The target is a bacterial lumazine-binding protein: MSIEEKIEQVIDDLIQTATTYDISKLDNIYHDKLKVVMIDIDDNVNIADKETFKNIFKSKKEAGDPPMNTWAKYHKIDVDGTNAHVLLSRKNNLSGVNQILTLSIDLLFEDNRWQVIREVIFLRPDLE

The starting antibody Fv, with heavy (HC) and light (LC) chains each numbered sequentially: VH: DVQLVESGGGLVQPGGSLRLSCTVSGISINLYAYTWVRQAPGKGLEYIGYIDSNGNTEYADSVKGRFTISKDTSKNTVYLQMNSLRAEDTAVYYCARIGSFFGTYDLWGQGTLVTVSS VL: DIQMTQSPSTLSASVGDRVTITCQSSQNILGNNLLSWYQQKPGKAPKLLIYWANNLQSGVPSRFSGSGSGTEFTLTISSLQPDDFATYYCAGLQGSFALTFGQGTKLEIK

Predicted starting complex, target first:
Amino acid sequence: MSIEEKIEQVIDDLIQTATTYDISKLDNIYHDKLKVVMIDIDDNVNIADKETFKNIFKSKKEAGDPPMNTWAKYHKIDVDGTNAHVLLSRKNNLSGVNQILTLSIDLLFEDNRWQVIREVIFLRPDLE
Amino acid sequence: DVQLVESGGGLVQPGGSLRLSCTVSGISINLYAYTWVRQAPGKGLEYIGYIDSNGNTEYADSVKGRFTISKDTSKNTVYLQMNSLRAEDTAVYYCARIGSFFGTYDLWGQGTLVTVSS
Amino acid sequence: DIQMTQSPSTLSASVGDRVTITCQSSQNILGNNLLSWYQQKPGKAPKLLIYWANNLQSGVPSRFSGSGSGTEFTLTISSLQPDDFATYYCAGLQGSFALTFGQGTKLEIK
């Protein structure tokens, strides 16, 4: 299995874990220094750390929300030593609006596993 | 500039009905979810209900069954239909936009006064 | 249902003072930190100041800050300005989009 295929498996596992609100598994996939940058269509910027970002999924689990959309389209996977980058598209309805997301994800190989250390997420309305 | 403007407030007798409008300019109402919040004279803020971009709604227990939220995308307007009005419904009614970042009301109109009195 | 209680209900302070307002919920806020703070001046609509307990909304002066998680949250104004005399509300997320507001704290000039 190529390193690129292993990275894709980590992101696939992240998608399944997040969309079903499995908070304990998120702790293993997300690096403790995780930063998530979210940018909306008005260029409003939110920067969240690991605990803050996990709390979004925790709130949806506590509210009894159904699983989120699992749709994903990979655009690029790059690997450079102990660092990797994934560019992909996703969909959700987290804010009450159907949205398409473009995600730039950085991964770090540490503690004998690949961990997500940074996400930059561009949010746009999905007017399909 | 995005702007929310409420209208339709006024004096109404107990048991009456009134429809409020929240007209949105500068952006399509389909790009966000919207909520209604009221404030009785000299009192705090009370959530009433919301409507999402797909038209799903939810209401606070205090108004459930009497109030209905709807929207008309052709007029870029959110509505609050209020039926069986009571004196305790007297308040300034605000519409607000539910923000892109979960759990926030990031833009508010200036409000419209509803007075329920005989 | 979550109940939000603010303290104090009224606070008198002078320009330049450090001011602290506390918000307490009857149970954990959804996700432990999905709490926001709003400012309202007489005759005006509320304005979002802080979201997710400690994130400053764009355009809000840096003298405002928030902290807390779970059931106890704090809004701090580090050096009070004339424009800051207003009523402040905390709001905790209840369900997906419903906010439960505290009763408000009126900040008055001394």

Every structure and binding effect here is a computed prediction, not a measurement.

Problem: In round 1, is it correct to say that LC L34F/S96L outperforms the starting design?

Solution: Incorrect; predicted binding is on par, so the start remains the parent sequence. LC F34 rests against target N55 and I56, where leucine only grazed the helix. LC L96 trades a hydrogen bond to target D65 for packing against S59, K60 and A63. A gain and a loss may be cancelling.

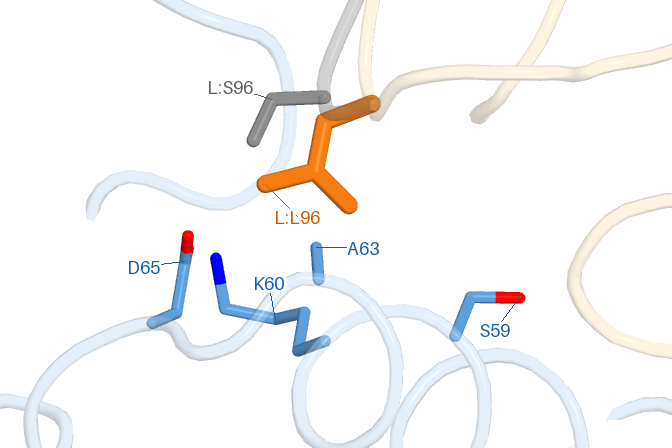
LC S96L beside target S59, K60, A63 and D65, with the old side chain gray, the new one orange and the target blue. Throughout, dashed lines are the polar contacts of just the one model drawn; some don't hold up in repeat predictions, and the text doesn't count them.

Problem: Would HC L31A/LC L30Y bind more weakly than the parent sequence, or more strongly?

Solution: More strongly, by prediction, and both mutations carry forward. LC Y30 keeps leucine's contacts with target S59 and E62 and adds A63, plausibly because a broad ring covers more of the helix. HC A31 still meets target P125 but lets go of L127. Neither mutation can take the credit alone.

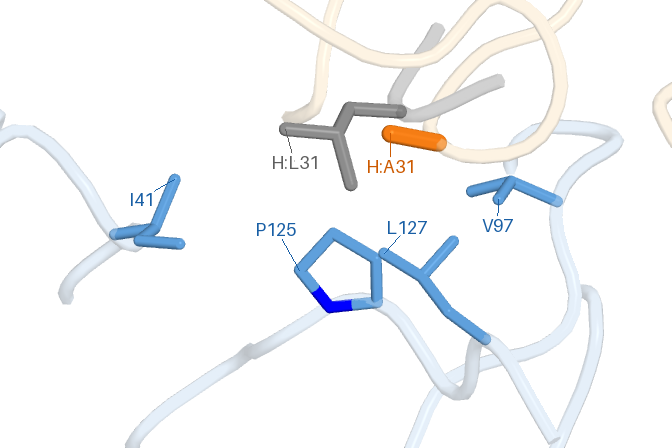
HC L31A near target V97, P125 and L127.

Problem: Does HC N54R make the binder less effective?

Solution: Yes, it is predicted to be less effective and is dropped. Asparagine hydrogen-bonds to target N98, whereas arginine merely leans against it. The backbone bond from HC S100 to target S95 also disappears. A short polar side chain seems better placed here than a long one.

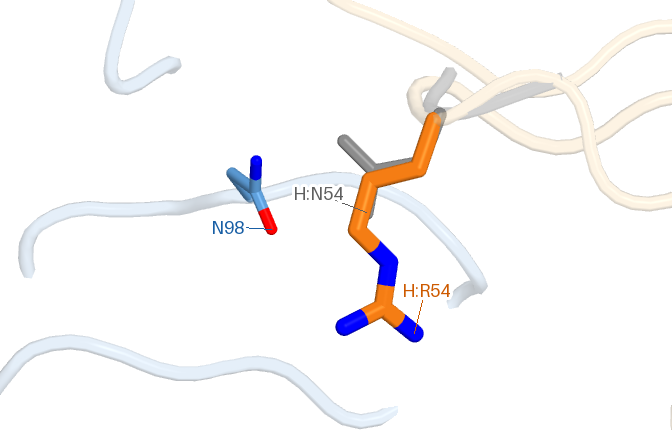
HC N54R beside target N98.

Problem: Does binding survive LC Y30L/S96P intact?

Solution: No, modelled binding weakens sharply, and the parent sequence stays. Back to leucine, LC 30 only skims target S59 and E62. Proline at LC 96 touches target A63 but has no hydroxyl to offer D65. HC A33 and D52 also lose target G96, suggesting a disturbance that reaches across both chains.

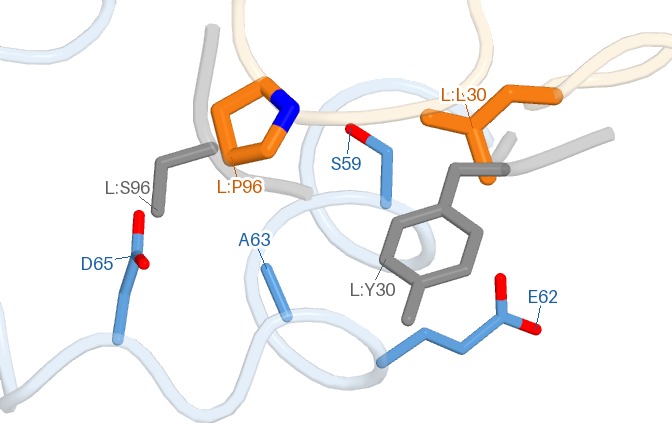
LC Y30L/S96P with target S59, E62, A63 and D65.

Problem: In short, what is the expected effect of HC A31R/LC G31Y?

Solution: It is expected to diminish binding greatly and is discarded. HC R31 recovers contact with target L127. LC Y31 lies against target N55 and K58, replacing glycine's backbone hydrogen bonds to N55 and E62, while neighboring LC Y30 slips off target A63. The light-chain loop may lack room for a ring here, though either mutation could contribute.

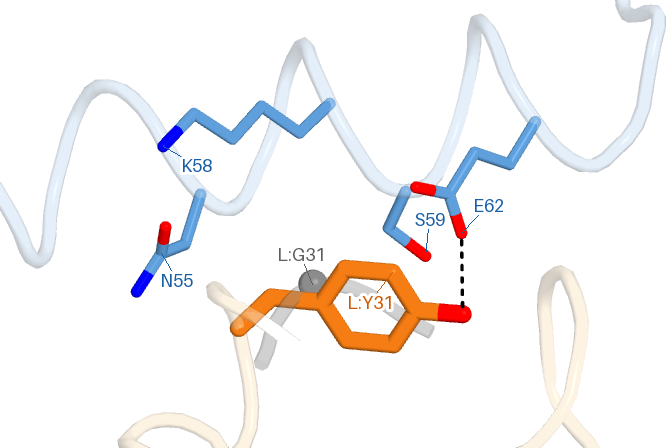
LC G31Y among target N55, K58, S59 and E62.

Problem: Is it correct that round 6's LC G31E/W52M outperforms the parent sequence?

Solution: Incorrect; it is predicted to underperform badly. LC E31 gives up glycine's backbone bonds and hardly reaches target N55. LC M52 retains target N46 and I56 but loses M38 and T52, as a slim chain probably cannot span what tryptophan covers. A new salt bridge from HC R97 to target D42 does not rescue the pair.

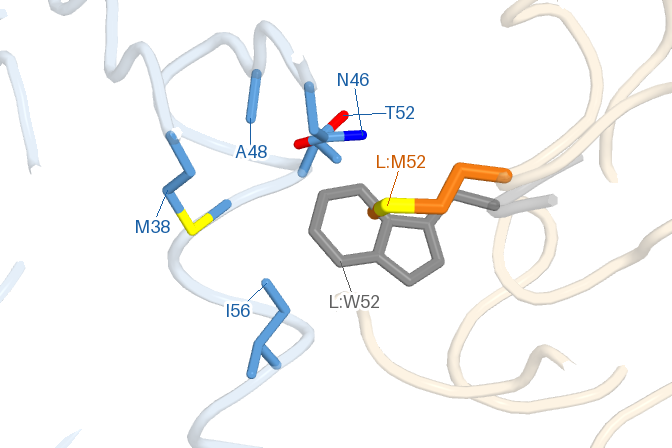
LC W52M with target M38, N46, T52 and I56.

Problem: Would HC S53G/LC G31N weaken binding or strengthen it?

Solution: Most likely weaken it, by a large computed margin. HC G53 keeps the backbone-to-backbone bond with target G96 but loses serine's other contacts along G96, V97 and N98. LC N31 lacks glycine's bonds to the helix, and LC N33 loses its bond to target N55. The two effects cannot be separated, but glycine's small size and flexibility may help the light-chain loop fit.

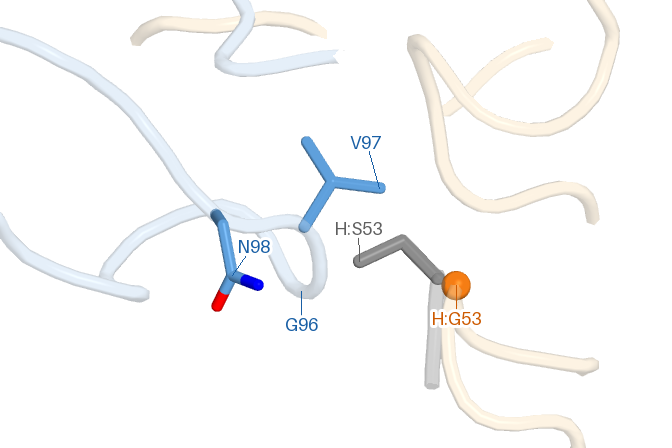
HC S53G beside target G96, V97 and N98.

Problem: Does HC F102D/LC S96K render the binder less effective?

Solution: Yes, far less effective in the prediction. HC D102 forms a salt bridge with target K60 but forfeits phenylalanine's packing against I56 and K60. LC K96 loses the bond to target D65 and finds no stable partner, despite their opposite charges. Matching charges seems a poor substitute for the original close fit.

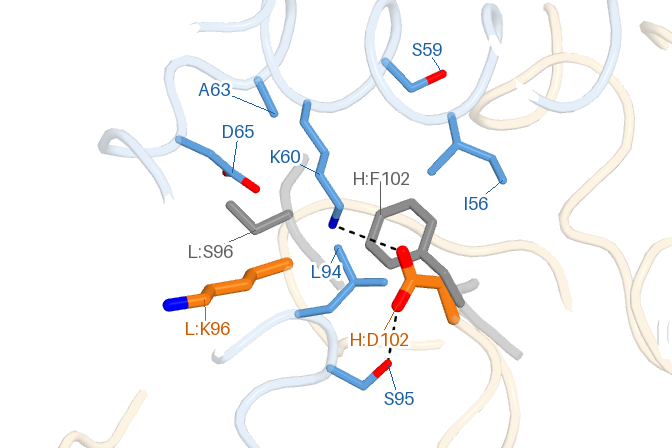
HC F102D/LC S96K with target I56, K60, D65, L94 and S95.

Problem: Does binding come through HC S100F intact?

Solution: No, it is predicted to weaken, so serine stays. Phenylalanine keeps contact with target D40 and the backbone bond to S95, and adds M38, L101 and L123. Elsewhere, HC A31 loses target P125. These contacts do not readily explain the decline, although covering acidic target D40 with a nonpolar ring could be costly.

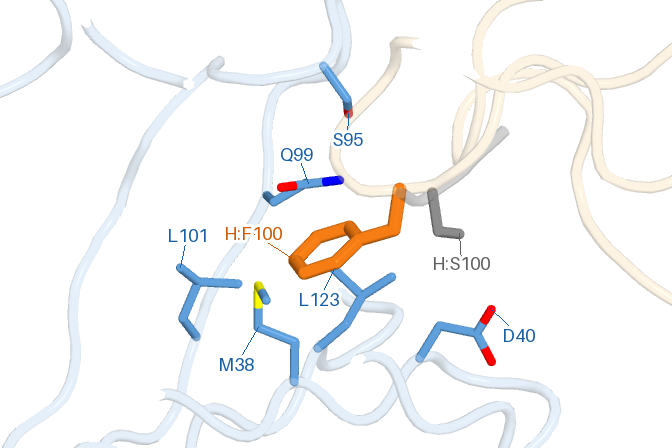
HC S100F among target M38, D40, S95, L101 and L123.

Problem: What effect should we expect from HC S53V/LC G95W in round 10?

Solution: Binding is expected to fall steeply. In the parent sequence, HC S53 nestles against the target's G96–N98 loop and LC G95 just brushes target A63. The variant cannot be placed reliably on the target, so its contacts are unknown. Crowding by branched valine or bulky tryptophan is only a guess.

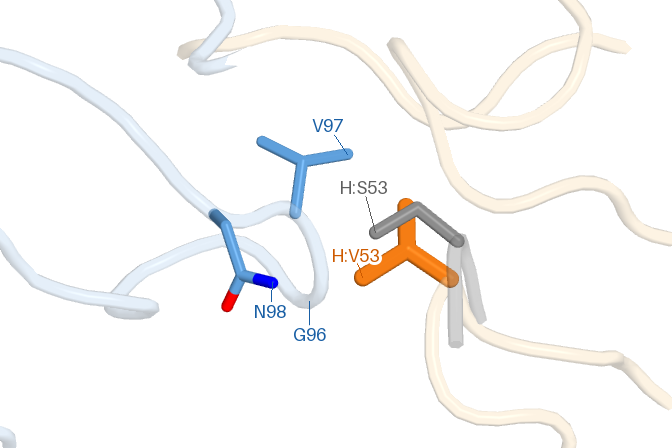
HC S53V with target G96, V97 and N98.

Problem: Is it fair to say that HC S53A/LC N32F beats the parent sequence?

Solution: No; predicted performance is level, and the pair is not kept. HC A53 preserves the backbone bond to target G96 and the packing against V97, suggesting that serine's hydroxyl is dispensable. LC 32 goes from glancing contact with target N55 and K58 to no lasting contact, so the new ring has no evident job.

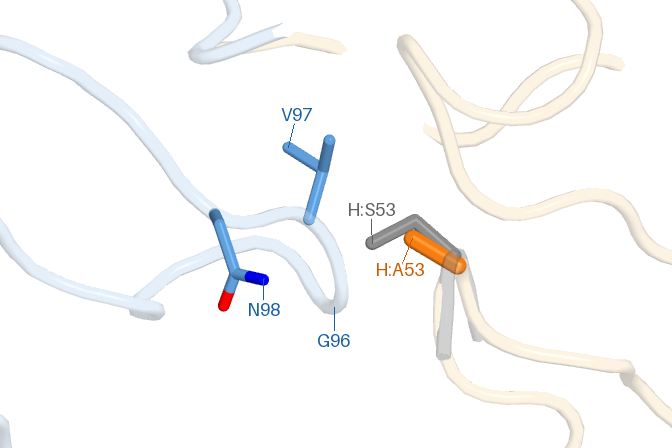
HC S53A next to target G96, V97 and N98.

Problem: Would LC L34F alone bind more weakly or more strongly?

Solution: More strongly, the prediction says, and it joins the parent sequence. Leucine scarcely reaches target N55, I56 and S59, while phenylalanine settles against them, apparently filling a gap beside the helix. The gain comes despite a lost bond from LC Y51 to target N46. LC S96L may have masked this benefit in round 1, though the parent sequence also differs.

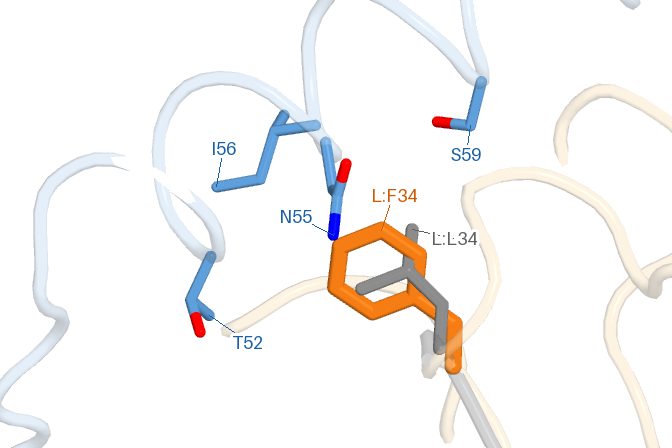
LC L34F beside target T52, N55, I56 and S59.

Problem: Does HC Y32H/T104Y make the binder less effective?

Solution: No, it is predicted to be more effective, and both mutations carry forward. HC Y32 grazes target I41, D42 and V97, and histidine grazes only V97. HC 104 has no steady target contact before or after. A hydrogen bond appears between LC N55 and target N46, while HC F101 loses target V45. The contacts leave the gain largely unexplained; it may be indirect.

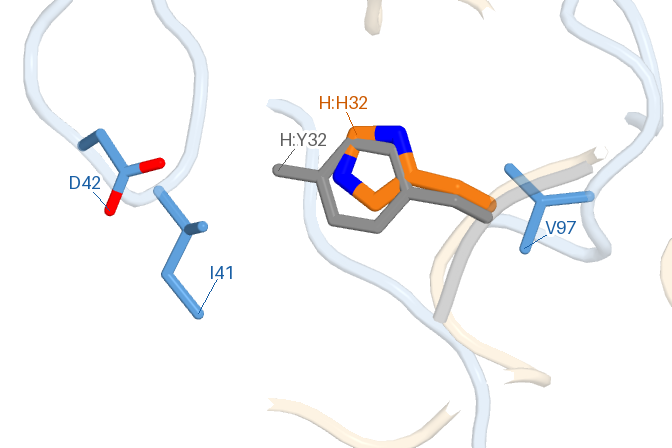
HC Y32H near target I41, D42 and V97.

Problem: Does binding survive HC N30W/LC W52S?

Solution: No, predicted binding drops heavily. HC N30 sits at the fringe, by target V97 and L127, whereas LC W52 spans target M38, N46, T52 and I56. Losing that large ring is a plausible cause, but no dependable bound structure emerges, and the added tryptophan could also interfere.

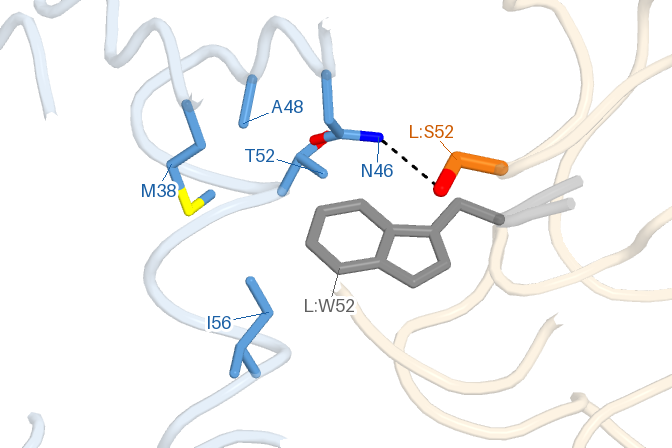
LC W52S with target M38, N46, T52 and I56.

Problem: Briefly, what is HC N54D expected to do in round 15?

Solution: It is expected to have essentially no effect, so asparagine stays. Aspartate is nearly the same size and keeps the hydrogen bond to target N98. Together with the arginine result, this suggests that reach and hydrogen bonding matter here, and that a negative charge is tolerated.

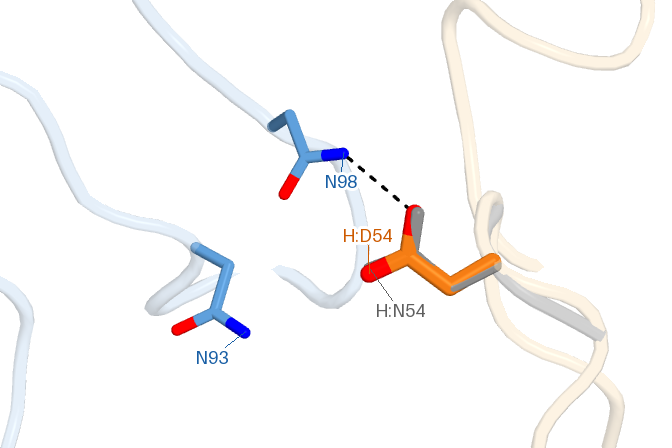
HC N54D beside target N93 and N98.

Problem: Is it correct to say that LC Y30F outperforms the parent sequence?

Solution: Incorrect; computed binding is about equal, and tyrosine remains. Phenylalanine covers the same target residues, S59, E62 and A63, so the ring seems to matter more than the hydroxyl. Some contacts lapse elsewhere at no apparent cost, including the bond from LC N55 to target N46.

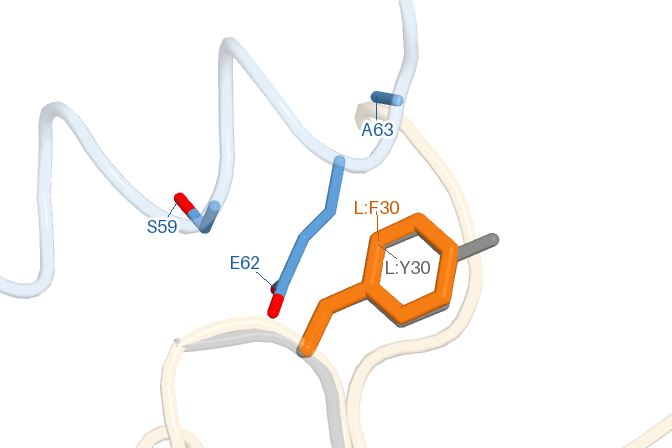
LC Y30F against target S59, E62 and A63.

Problem: Would LC Y51H/W52Y give weaker binding, or stronger?

Solution: Much weaker, as modelled, and the pair is dropped. Framework position LC 51 makes only faint contact either way. LC Y52 holds target N46 but gives up M38, T52 and I56, and heavy-chain contacts with target S95, G96 and N98 loosen. A smaller aromatic ring may not replace tryptophan, although the histidine could share the blame.

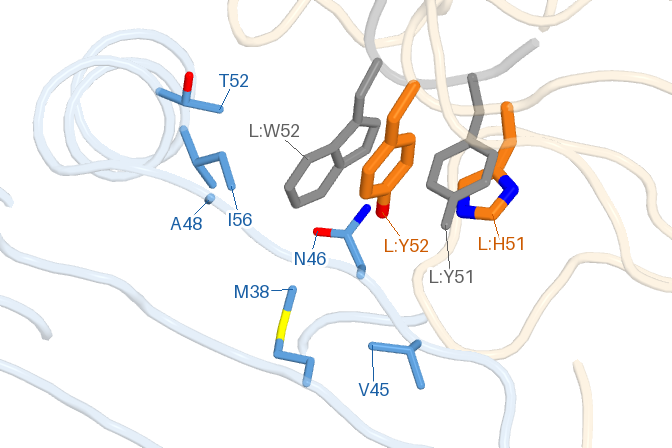
LC Y51H/W52Y with target M38, V45, N46, T52 and I56.

The best design carries HC L31A/Y32H/T104Y and LC L30Y/L34F. It has a confidently modelled interface and is predicted to bind far better than the start.

Its sequence: VH: DVQLVESGGGLVQPGGSLRLSCTVSGISINAHAYTWVRQAPGKGLEYIGYIDSNGNTEYADSVKGRFTISKDTSKNTVYLQMNSLRAEDTAVYYCARIGSFFGYYDLWGQGTLVTVSS VL: DIQMTQSPSTLSASVGDRVTITCQSSQNIYGNNFLSWYQQKPGKAPKLLIYWANNLQSGVPSRFSGSGSGTEFTLTISSLQPDDFATYYCAGLQGSFALTFGQGTKLEIK

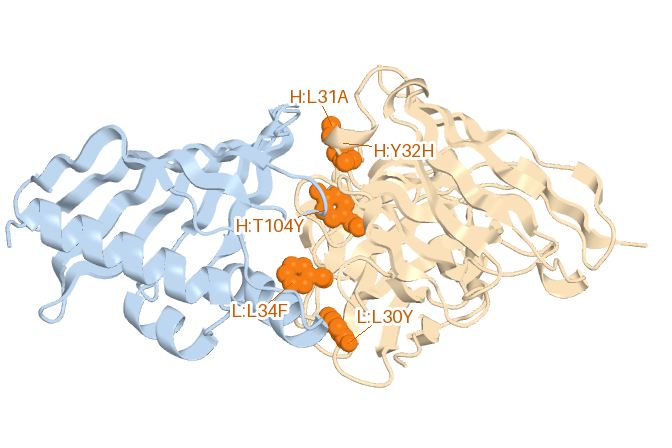
The final complex, with the target pale blue, the binder pale orange and side chains that differ from the start as orange spheres.

The predictions favor aromatic side chains along the target's helical face from T52 to A63. Phenylalanine at LC 34 is the one gain shown in isolation. LC 30 takes tyrosine or phenylalanine, LC W52 links the helix to target strand residues M38 and N46, and HC F102 covers target I56 and K60. HC F101 on the strands and LC F97 on the target's S95–G96 loop also carry the interface, though neither is varied.

Between the rings, the predictions favor small residues: glycine at LC 31, serine or alanine at HC 53 against target G96 and V97, and asparagine or aspartate at HC 54 facing target N98. Serines suit HC 100 and LC 96, beside target D40 and D65 respectively. HC A31, H32 and Y104 are supported only as members of pairs.

The predictions argue against arginine at HC 54 and phenylalanine at HC 100. On evidence from paired mutations, they also discourage adding a side chain at LC G31, shrinking LC W52, or trading the ring of HC F102 for a charge.